# Substitutions in a nanobody against an Acb2/Tad1 hairpin domain-containing protein

Target protein: MDNQHRQIKGYRELNQEEIDLMNEIKAKGEEMRDLIDRVRALAEQAPAEPDAREADHPMYWVRYADGSFRSGLMYLTRAVARPTSF

Starting nanobody: QVQLQESGGGLVQPGGSLRLSCAASGFTFDDYLMSWVRQAPGEGREWVSDIQGIGGITFYADSVKGRFTIARDNVKNTLYLLMDSLKSDDTAVYYCARIEVTWDGFPDPEGTHWGQGTQVTVSS

Predicted structure:
């Protein structure tokens, strides 16, 4: 990760350990995206049932997992980079 | 189309209170983390608070913790920011945002949806 090309205010310059952690977070995020995409493909094949609750359909949980992992990744980057601005 | 519209800003004295609202439409509101972000004159945008869709877990910047409360009403598709004990440093345009986070853990400006902002001015 190269700090010089990111013009986002509040991001301080990172030391090497912090850069390595940010790259690890990115790598794990890409792996998680691929896994979620595979589960989403399975969930899209599930038949719709009349009168079923939304939470009874696998796509509900896939959407929740997608949002939760993305939020988790964002919080990990905040913990490492400790930005003061968005 | 995703639409976010803030309201409730205004002029208040130090120590005063305001409640900001953000009406959301064009997406399944319950599914998304929602955020308040503010921008003071001459400053970059500063993250204020997040609230997760399911579970309603909240997070606050240190500068507002204990004074501001984020809330959401998933029936009315409305996000709130209850601001107490306001200080001059809270003067800013406040934006409601549905922040898109890419899989590298960074916010994606191209995928993030912003409201038009509402001005909060804290002045004696």
């Amino acid at each position: 990760m190269d700090n010089q090309h990111r013009q986002i205010k509040g991001y301080r310059e990172l030391n090497q350990e912090e850069i390595d952690l940010m790259n690890e977070i990115k790598a794990k995020g890409e792996e998680m995206r691929d896994l979620i995409d595979r589960v989403r493909a399975l969930a899209e094949q599930a038949p719709a049932e009349p009168d079923a609750r939304e939470a009874d359909h696998p796509m509900y949980w896939v959407r929740y997992a997608d949002g939760s992992f993305r939020s988790g990744l964002m919080y990990l980057t905040r913990a490492v980079a400790r930005p003061t601005s968005f | 189309q995703v639409q976010l519209q803030e309201s409730g800003g205004g002029l208040v004295q130090p120590g005063g209170s305001l409640r900001l609202s953000c009406a959301a439409s064009g997406f399944t509101f319950d599914d998304y983390l929602m955020s308040w972000v503010r921008q003071a004159p001459g400053e970059g945008r500063e993250w204020v608070s997040d609230i997760q869709g399911i579970g309603g877990i909240t997070f606050y910047a240190d500068s507002v913790k204990g004074r501001f409360t984020i809330a959401r009403d998933n029936v009315k598709n409305t996000l709130y920011l209850l601001m107490d004990s306001l200080k001059s440093d809270d003067t800013a345009v406040y934006y409601c945002a549905r922040i898109e986070v890419t899989w590298d853990g960074f916010p994606d400006p191209e995928g993030t949806h912003w409201g038009q902002g509402t001005q909060v001015t804290v002045s004696s």

The site is mostly helical, spanning target Met22 to Ile36 and Arg63 to Arg78, and includes the terminal Phe86. Numbering is sequential along each chain, not by an antibody scheme. Substituted residues are always the binder's, and the partners they touch are the target's. Every structure and effect on binding here comes from computation rather than experiment.

## Round 1: Val101 to Ile, Trp103 to Arg

In CDR3, Val101 touches Arg70 and Met74, while Trp103 nestles among Met32, Arg33, Ile36, Phe69, Arg70 and Leu73. The pair is predicted to be very damaging. No reliable pose emerges, but arginine plausibly suits neither the greasy pocket nor its positive rim.

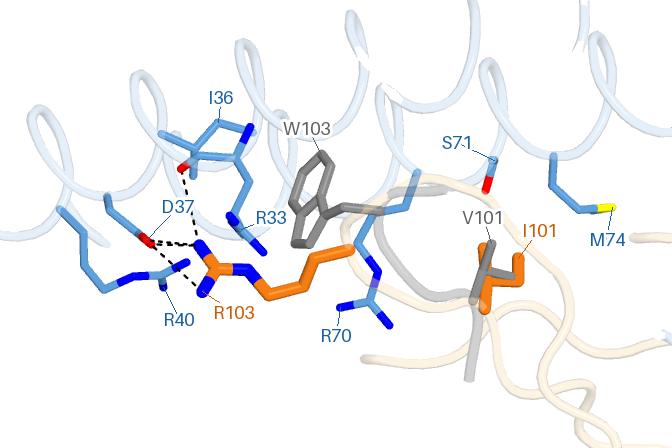
Trp103 to Arg and Val101 to Ile near target Arg33, Ile36, Arg70 and Met74, with old side chains gray, new ones orange and target residues blue. These views use one predicted model apiece and draw its polar contacts as dashes; some don't hold up in repeat predictions, and the text doesn't count them.

## Round 2: Ile54 to Met, Pro107 to Val

Ile54 in CDR2 rests against Tyr60 and Tyr64, and Pro107 in CDR3 against Phe86. The change is predicted to be neutral and is not kept. Both replacements preserve those contacts and valine adds Met74, suggesting some latitude among nonpolar side chains.

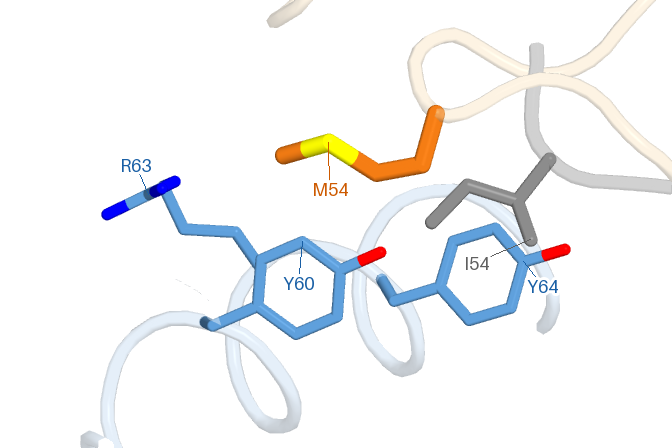
Ile54 to Met beside target Tyr60, Arg63 and Tyr64.

## Round 3: Pro107 to Tyr, Pro109 to Leu

Pro107 touches Phe86, while Pro109 has no steady partner. This variant is expected to be a weaker binder. Its placement is uncertain, though removing two prolines may loosen CDR3.

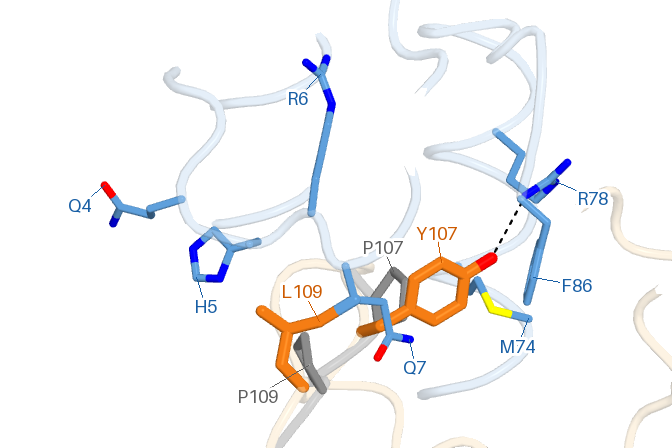
Pro107 to Tyr and Pro109 to Leu, with target Met74, Arg78 and Phe86.

## Round 4: Ile54 to Met, Ile57 to Thr, Val101 to Ile, Phe106 to Leu

Ile54 meets Tyr60 and Tyr64, Ile57 has no lasting contact, Val101 meets Arg70 and Met74, and Phe106 leans on Met22. The result is a predicted gain, and all four enter the running best.

Met54 adds a backbone hydrogen bond to Tyr64, Thr57 stays free, and Ile101 keeps valine's contacts. Leu106 trades Met22 for Gln4, Ile8, Tyr11 and Thr77. That repacking may help, but no substitution can be credited alone.

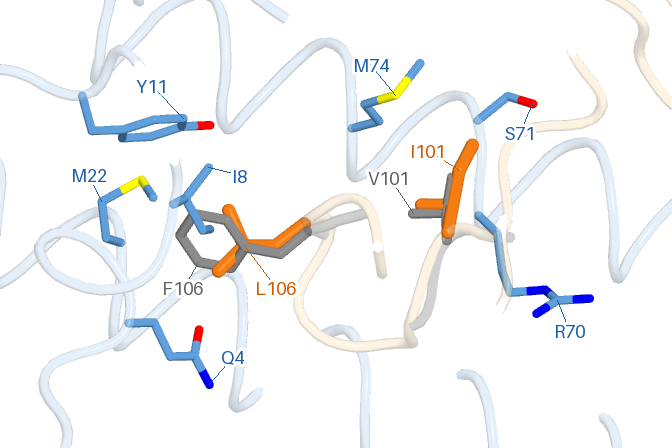
Phe106 to Leu and Val101 to Ile among target Gln4, Ile8, Tyr11, Met22, Arg70 and Met74.

## Round 5: Met54 to Trp, Asp104 to His

Met54 lies against Tyr60 and Tyr64, while Asp104 touches Lys26 and hydrogen-bonds to Gln4. The substitutions are predicted to be harmful. His104 bonds to Glu30 instead of Gln4, Trp54 loses the backbone bond to Tyr64, and binder Arg45 and Ile99 release Phe86. These losses probably outweigh the new bond.

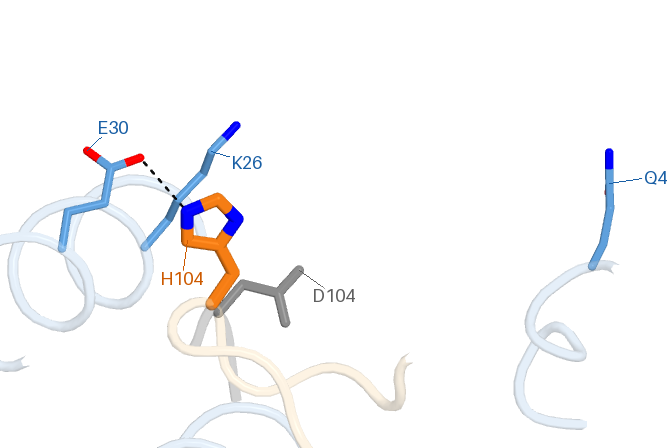
Asp104 to His near target Gln4, Lys26 and Glu30.

## Round 6: Leu33 to Tyr, Leu106 to Tyr

Leu33 in CDR1 only grazes Ser71 and Tyr75, and Leu106 sits among Gln4, Ile8, Tyr11 and Thr77. A large predicted loss follows. Tyr33 gains packing and a hydrogen bond to Tyr75, but Tyr106 moves to Met22, perhaps because its ring cannot fit where leucine does.

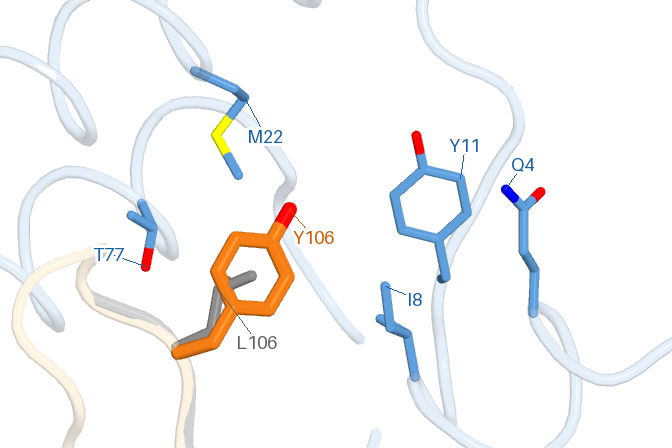
Leu106 to Tyr, with target Ile8, Tyr11, Met22 and Thr77.

## Round 7: Gly55 to Asn, Gly105 to Asn

Gly55 brushes Tyr64, and Gly105 makes a backbone hydrogen bond to Thr77. Replacing both is predicted to be strongly deleterious. The complex cannot be modelled confidently; either loop may need glycine's small size or flexibility.

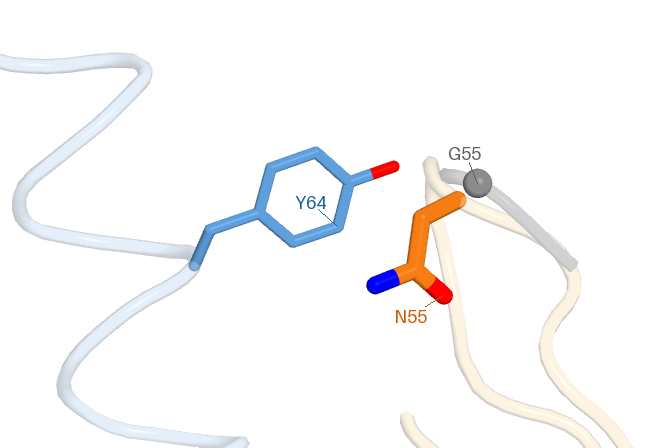
Gly55 to Asn, laid onto the earlier pose beside target Tyr64.

## Round 8: Asp31 to Thr, Trp103 to Gln

Asp31 in CDR1 forms a salt bridge with Arg63, and Trp103 fills its pocket between the helices. The variant is expected to be a much weaker binder. There is no dependable pose, but losing both a charge pair and a large buried ring is a likely cause.

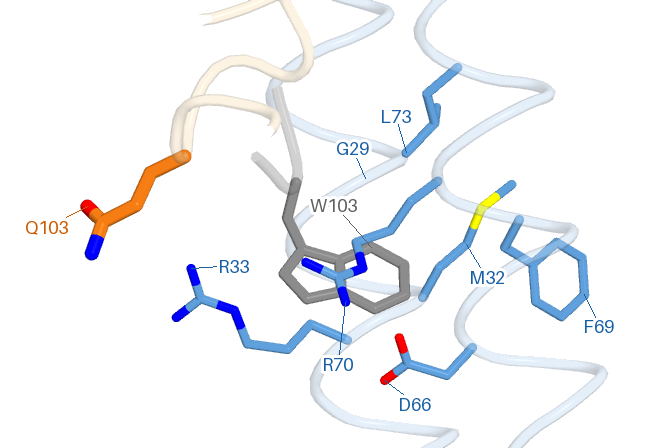
Trp103 to Gln, laid onto the earlier pose among target Met32, Phe69, Arg70 and Leu73.

## Round 9: Leu33 to Trp, Pro107 to Val

Leu33 hardly reaches Ser71 and Tyr75, and Pro107 now lacks a steady partner. This pair is predicted to be beneficial and joins the running best.

Trp33 hydrogen-bonds to Ser71 and spreads over Met74, Tyr75 and Phe86, while Val107 skims Met74 and Phe86. The pose shifts: binder Asp30 pairs with target Arg63, though near the like-charged target Glu54, and Phe86 exchanges binder Val37, Arg45 and Ile99 for Asp50. The indole plausibly fills space leucine leaves empty, although valine may contribute.

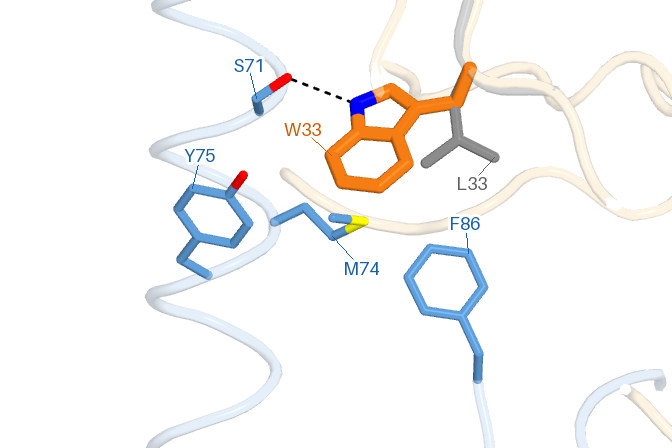
Leu33 to Trp by target Ser71, Met74, Tyr75 and Phe86, with the old binder laid onto the new pose.

## Round 10: Asp31 to Ile, Asp50 to Pro, Gly105 to Asn, Leu106 to Thr

Asp31 pairs with Arg63, Asp50 touches Phe86, and Gly105 and Leu106 hold Thr77. The set is predicted to be very harmful. In a shifted pose, Ile31 meets Tyr64 and Gly67, Pro50 keeps Phe86, Asn105 reaches Leu73 and Thr77, and Thr106 loses contact. Both salt bridges to Arg63 vanish, which may explain part of the cost.

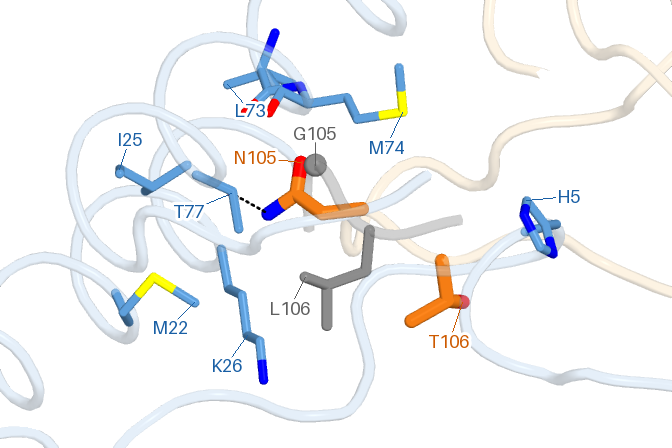
Gly105 to Asn and Leu106 to Thr near target Met22, Leu73 and Thr77.

## Round 11: Gly55 to Val, Asp104 to Leu

Gly55 lies just within reach of Tyr64, and Asp104 rests on Lys26. The predicted loss is large. Val55 presses on Tyr64 and Leu104 adds Glu30, but binder Leu106 leaves Thr77. Extra packing apparently cannot make up for losing a glycine and an acid beside lysine.

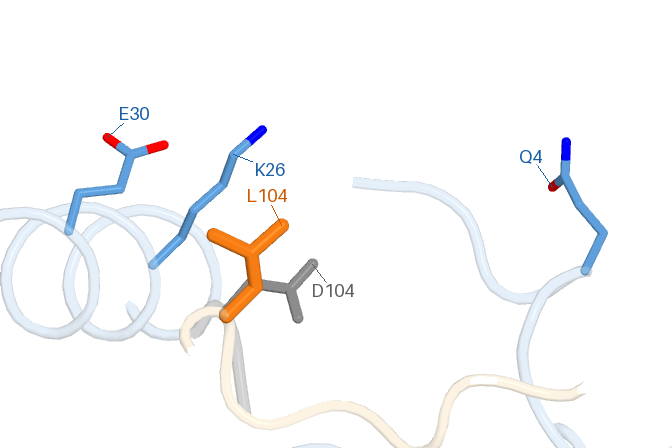
Asp104 to Leu beside target Gln4, Lys26 and Glu30.

## Round 12: Ile101 to Asp, Asp104 to Tyr

Ile101 covers Arg70 and Met74, while Asp104 touches Lys26. Together the substitutions are predicted to be severely damaging. No trustworthy pose results, though burying a charge against methionine is likely costly.

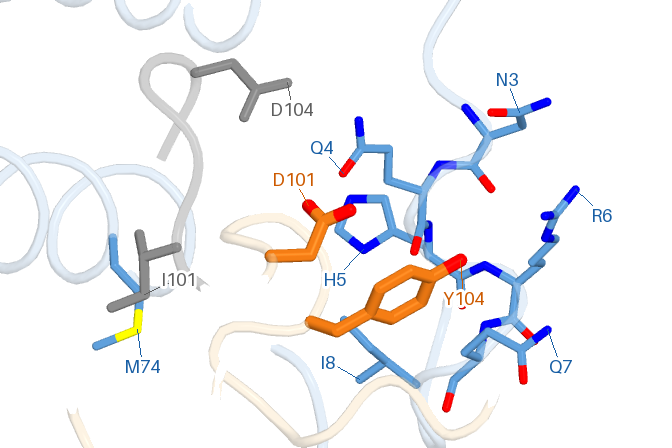
Asp104 to Tyr and Ile101 to Asp, laid onto the earlier pose with target Asn3 through Ile8 and Met74.

## Round 13: Phe59 to Met, Gly105 to His

Phe59 in CDR2 contacts Tyr75 and Phe86, and Gly105 bonds to Thr77. A far weaker binder is expected. Its placement is unresolved; histidine may crowd the helix, while methionine gives up aromatic packing.

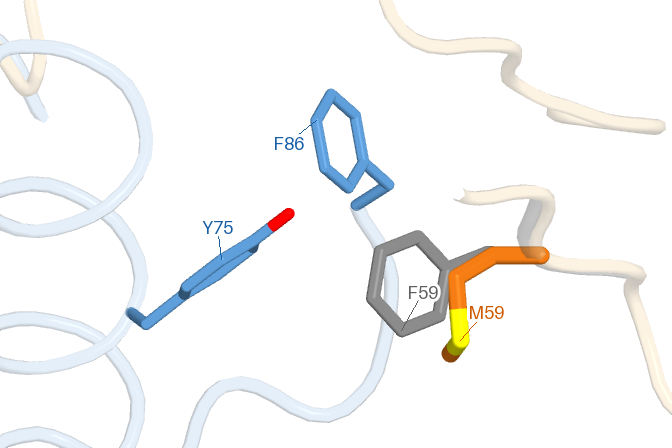
Phe59 to Met, laid onto the earlier pose by target Tyr75 and Phe86.

## Round 14: Asp50 to Ala, Thr112 to Ile

Asp50 in CDR2, originally paired with Arg78 and Tyr75, now only touches Phe86. Thr112 in CDR3 has no stable contact. The change is predicted to be advantageous, and both substitutions enter the running best.

Ala50 keeps Phe86 and Ile112 stays free. Target Tyr75 leaves binder Phe59 and gains hydrogen bonds from binder Gln52 and Thr57. Removing an unpaired charge beside an aromatic ring is a plausible benefit, though it is not tested alone.

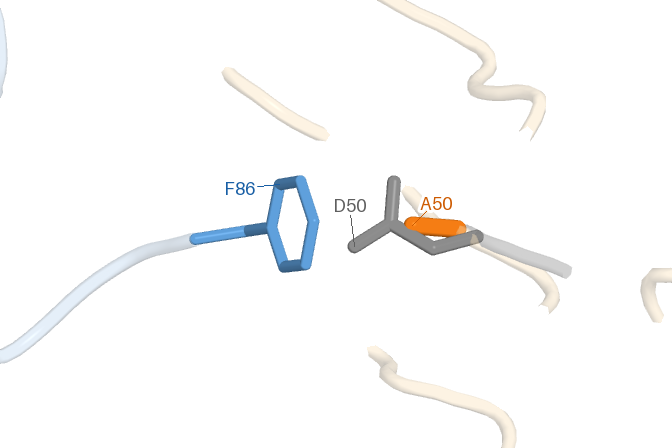
Asp50 to Ala beside target Phe86.

## Round 15: Phe59 to Glu, Glu100 to Tyr, Ile101 to Met, Leu106 to Tyr

Phe59 touches Ser85 and Phe86, Glu100 forms a salt bridge with Arg70, Ile101 covers Arg70 and Met74, and Leu106 meets Thr77. The combination is predicted to be highly deleterious.

Glu59 bonds to Tyr75, which loses binder Gln52 and Thr57. Tyr100 merely grazes Arg70, Met101 lies against Met74 and Phe86, and Tyr106 again turns to Met22. The broken salt bridge and hydrogen bonds probably contribute.

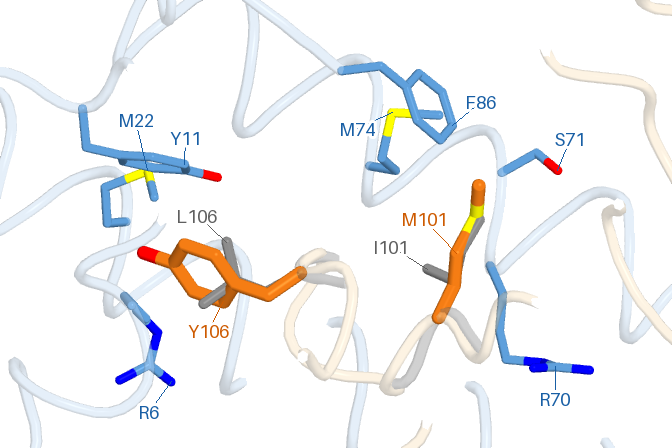
Ile101 to Met and Leu106 to Tyr, with target Met22, Arg70, Met74 and Phe86.

## Round 16: Trp33 to Gln, Thr57 to Phe, Gly105 to Trp, Pro109 to Leu

Trp33, Thr57 and Gly105 hydrogen-bond to Ser71, Tyr75 and Thr77 respectively, while Pro109 has no regular partner. The outcome is a heavy predicted loss. Without a credible pose the cause is unclear, though tryptophan may be too bulky for glycine's place.

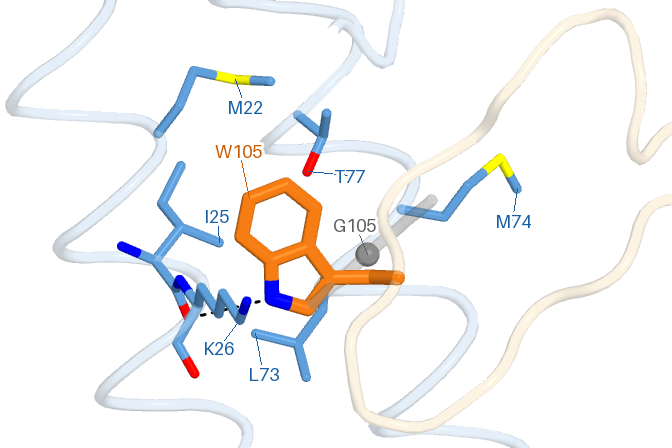
Gly105 to Trp among target Met22, Ile25, Leu73 and Thr77.

## Round 17: Trp33 to Leu, Gln52 to Asp

Trp33 bonds to Ser71 and covers Met74, Tyr75 and Phe86, while Gln52 bonds to Ser71 and Tyr75. This is predicted to be harmful. Leu33 retains only Met74 and Asp52 scarcely reaches its partners, so both seem too small for this patch.

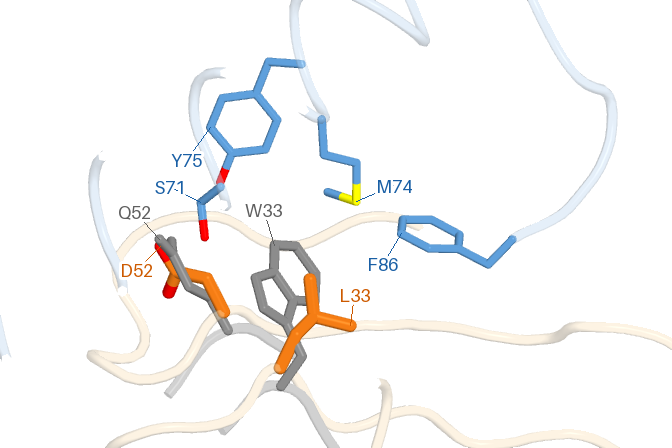
Trp33 to Leu and Gln52 to Asp near target Ser71, Met74, Tyr75 and Phe86.

## Round 18: Asp30 to Gln, Asp31 to Glu, Thr57 to Lys, Asp104 to Phe

Asp30 and Asp31 pair with Arg63, Thr57 bonds to Tyr75, and Asp104 touches Lys26. The variant is expected to be a weaker binder. Glu31 keeps its salt bridge and Phe104 adds Glu30, but Gln30 bonds to Glu54 instead, and Lys57 touches Tyr75 without a hydrogen bond. Poorer polar pairing may be responsible.

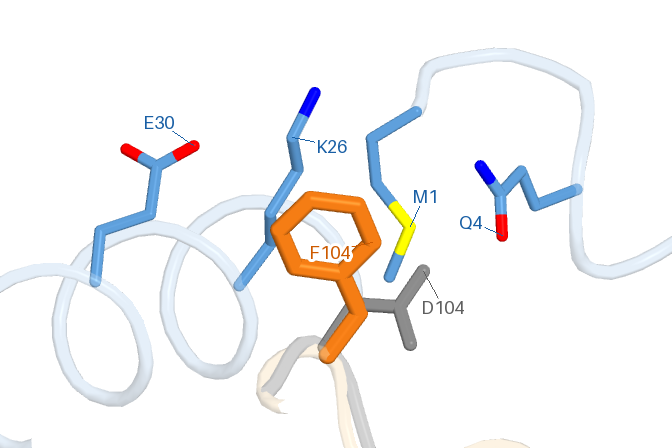
Asp104 to Phe, with target Met1, Gln4, Lys26 and Glu30.

## The best design and what this target wants

The overall best comes from round 14 and is expected to be a much stronger binder than the start, with a confidently modelled interface. It combines the substitutions of rounds 4, 9 and 14.

Final nanobody: QVQLQESGGGLVQPGGSLRLSCAASGFTFDDYWMSWVRQAPGEGREWVSAIQGMGGTTFYADSVKGRFTIARDNVKNTLYLLMDSLKSDDTAVYYCARIEITWDGLVDPEGIHWGQGTQVTVSS

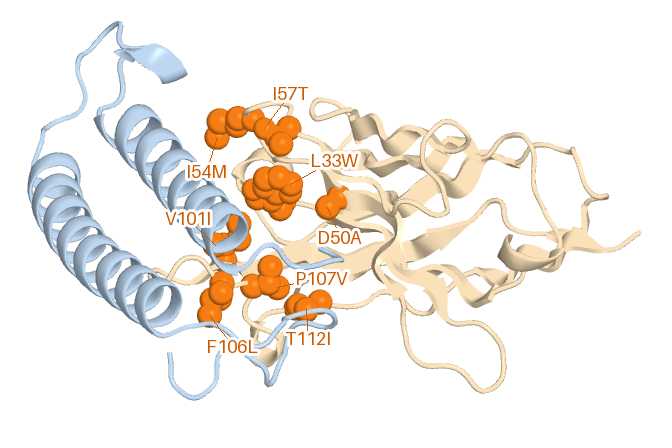
The final complex, with the target pale blue, the binder pale orange and side chains that differ from the start as orange spheres.

In CDR3, the predictions favor binder Trp103 between the target's helices, Ile101 against Met74, and Gly105 and Leu106 at Thr77. Around target Phe86 they favor nonpolar company from binder Trp33, Trp47, Ala50, Phe59, Ile99 and Val107. The preferred polar contacts join binder Asp30 and Asp31 to Arg63, binder Glu100 to Arg70, and binder Gln52 and Thr57 to Tyr75.

The predictions disfavor variants that replace binder Trp103 with a polar residue, add side chains at Gly55 or Gly105, put tyrosine at 106, or swap Asp104 for something bulkier. Every round changes several residues, so these preferences for single positions remain inferences.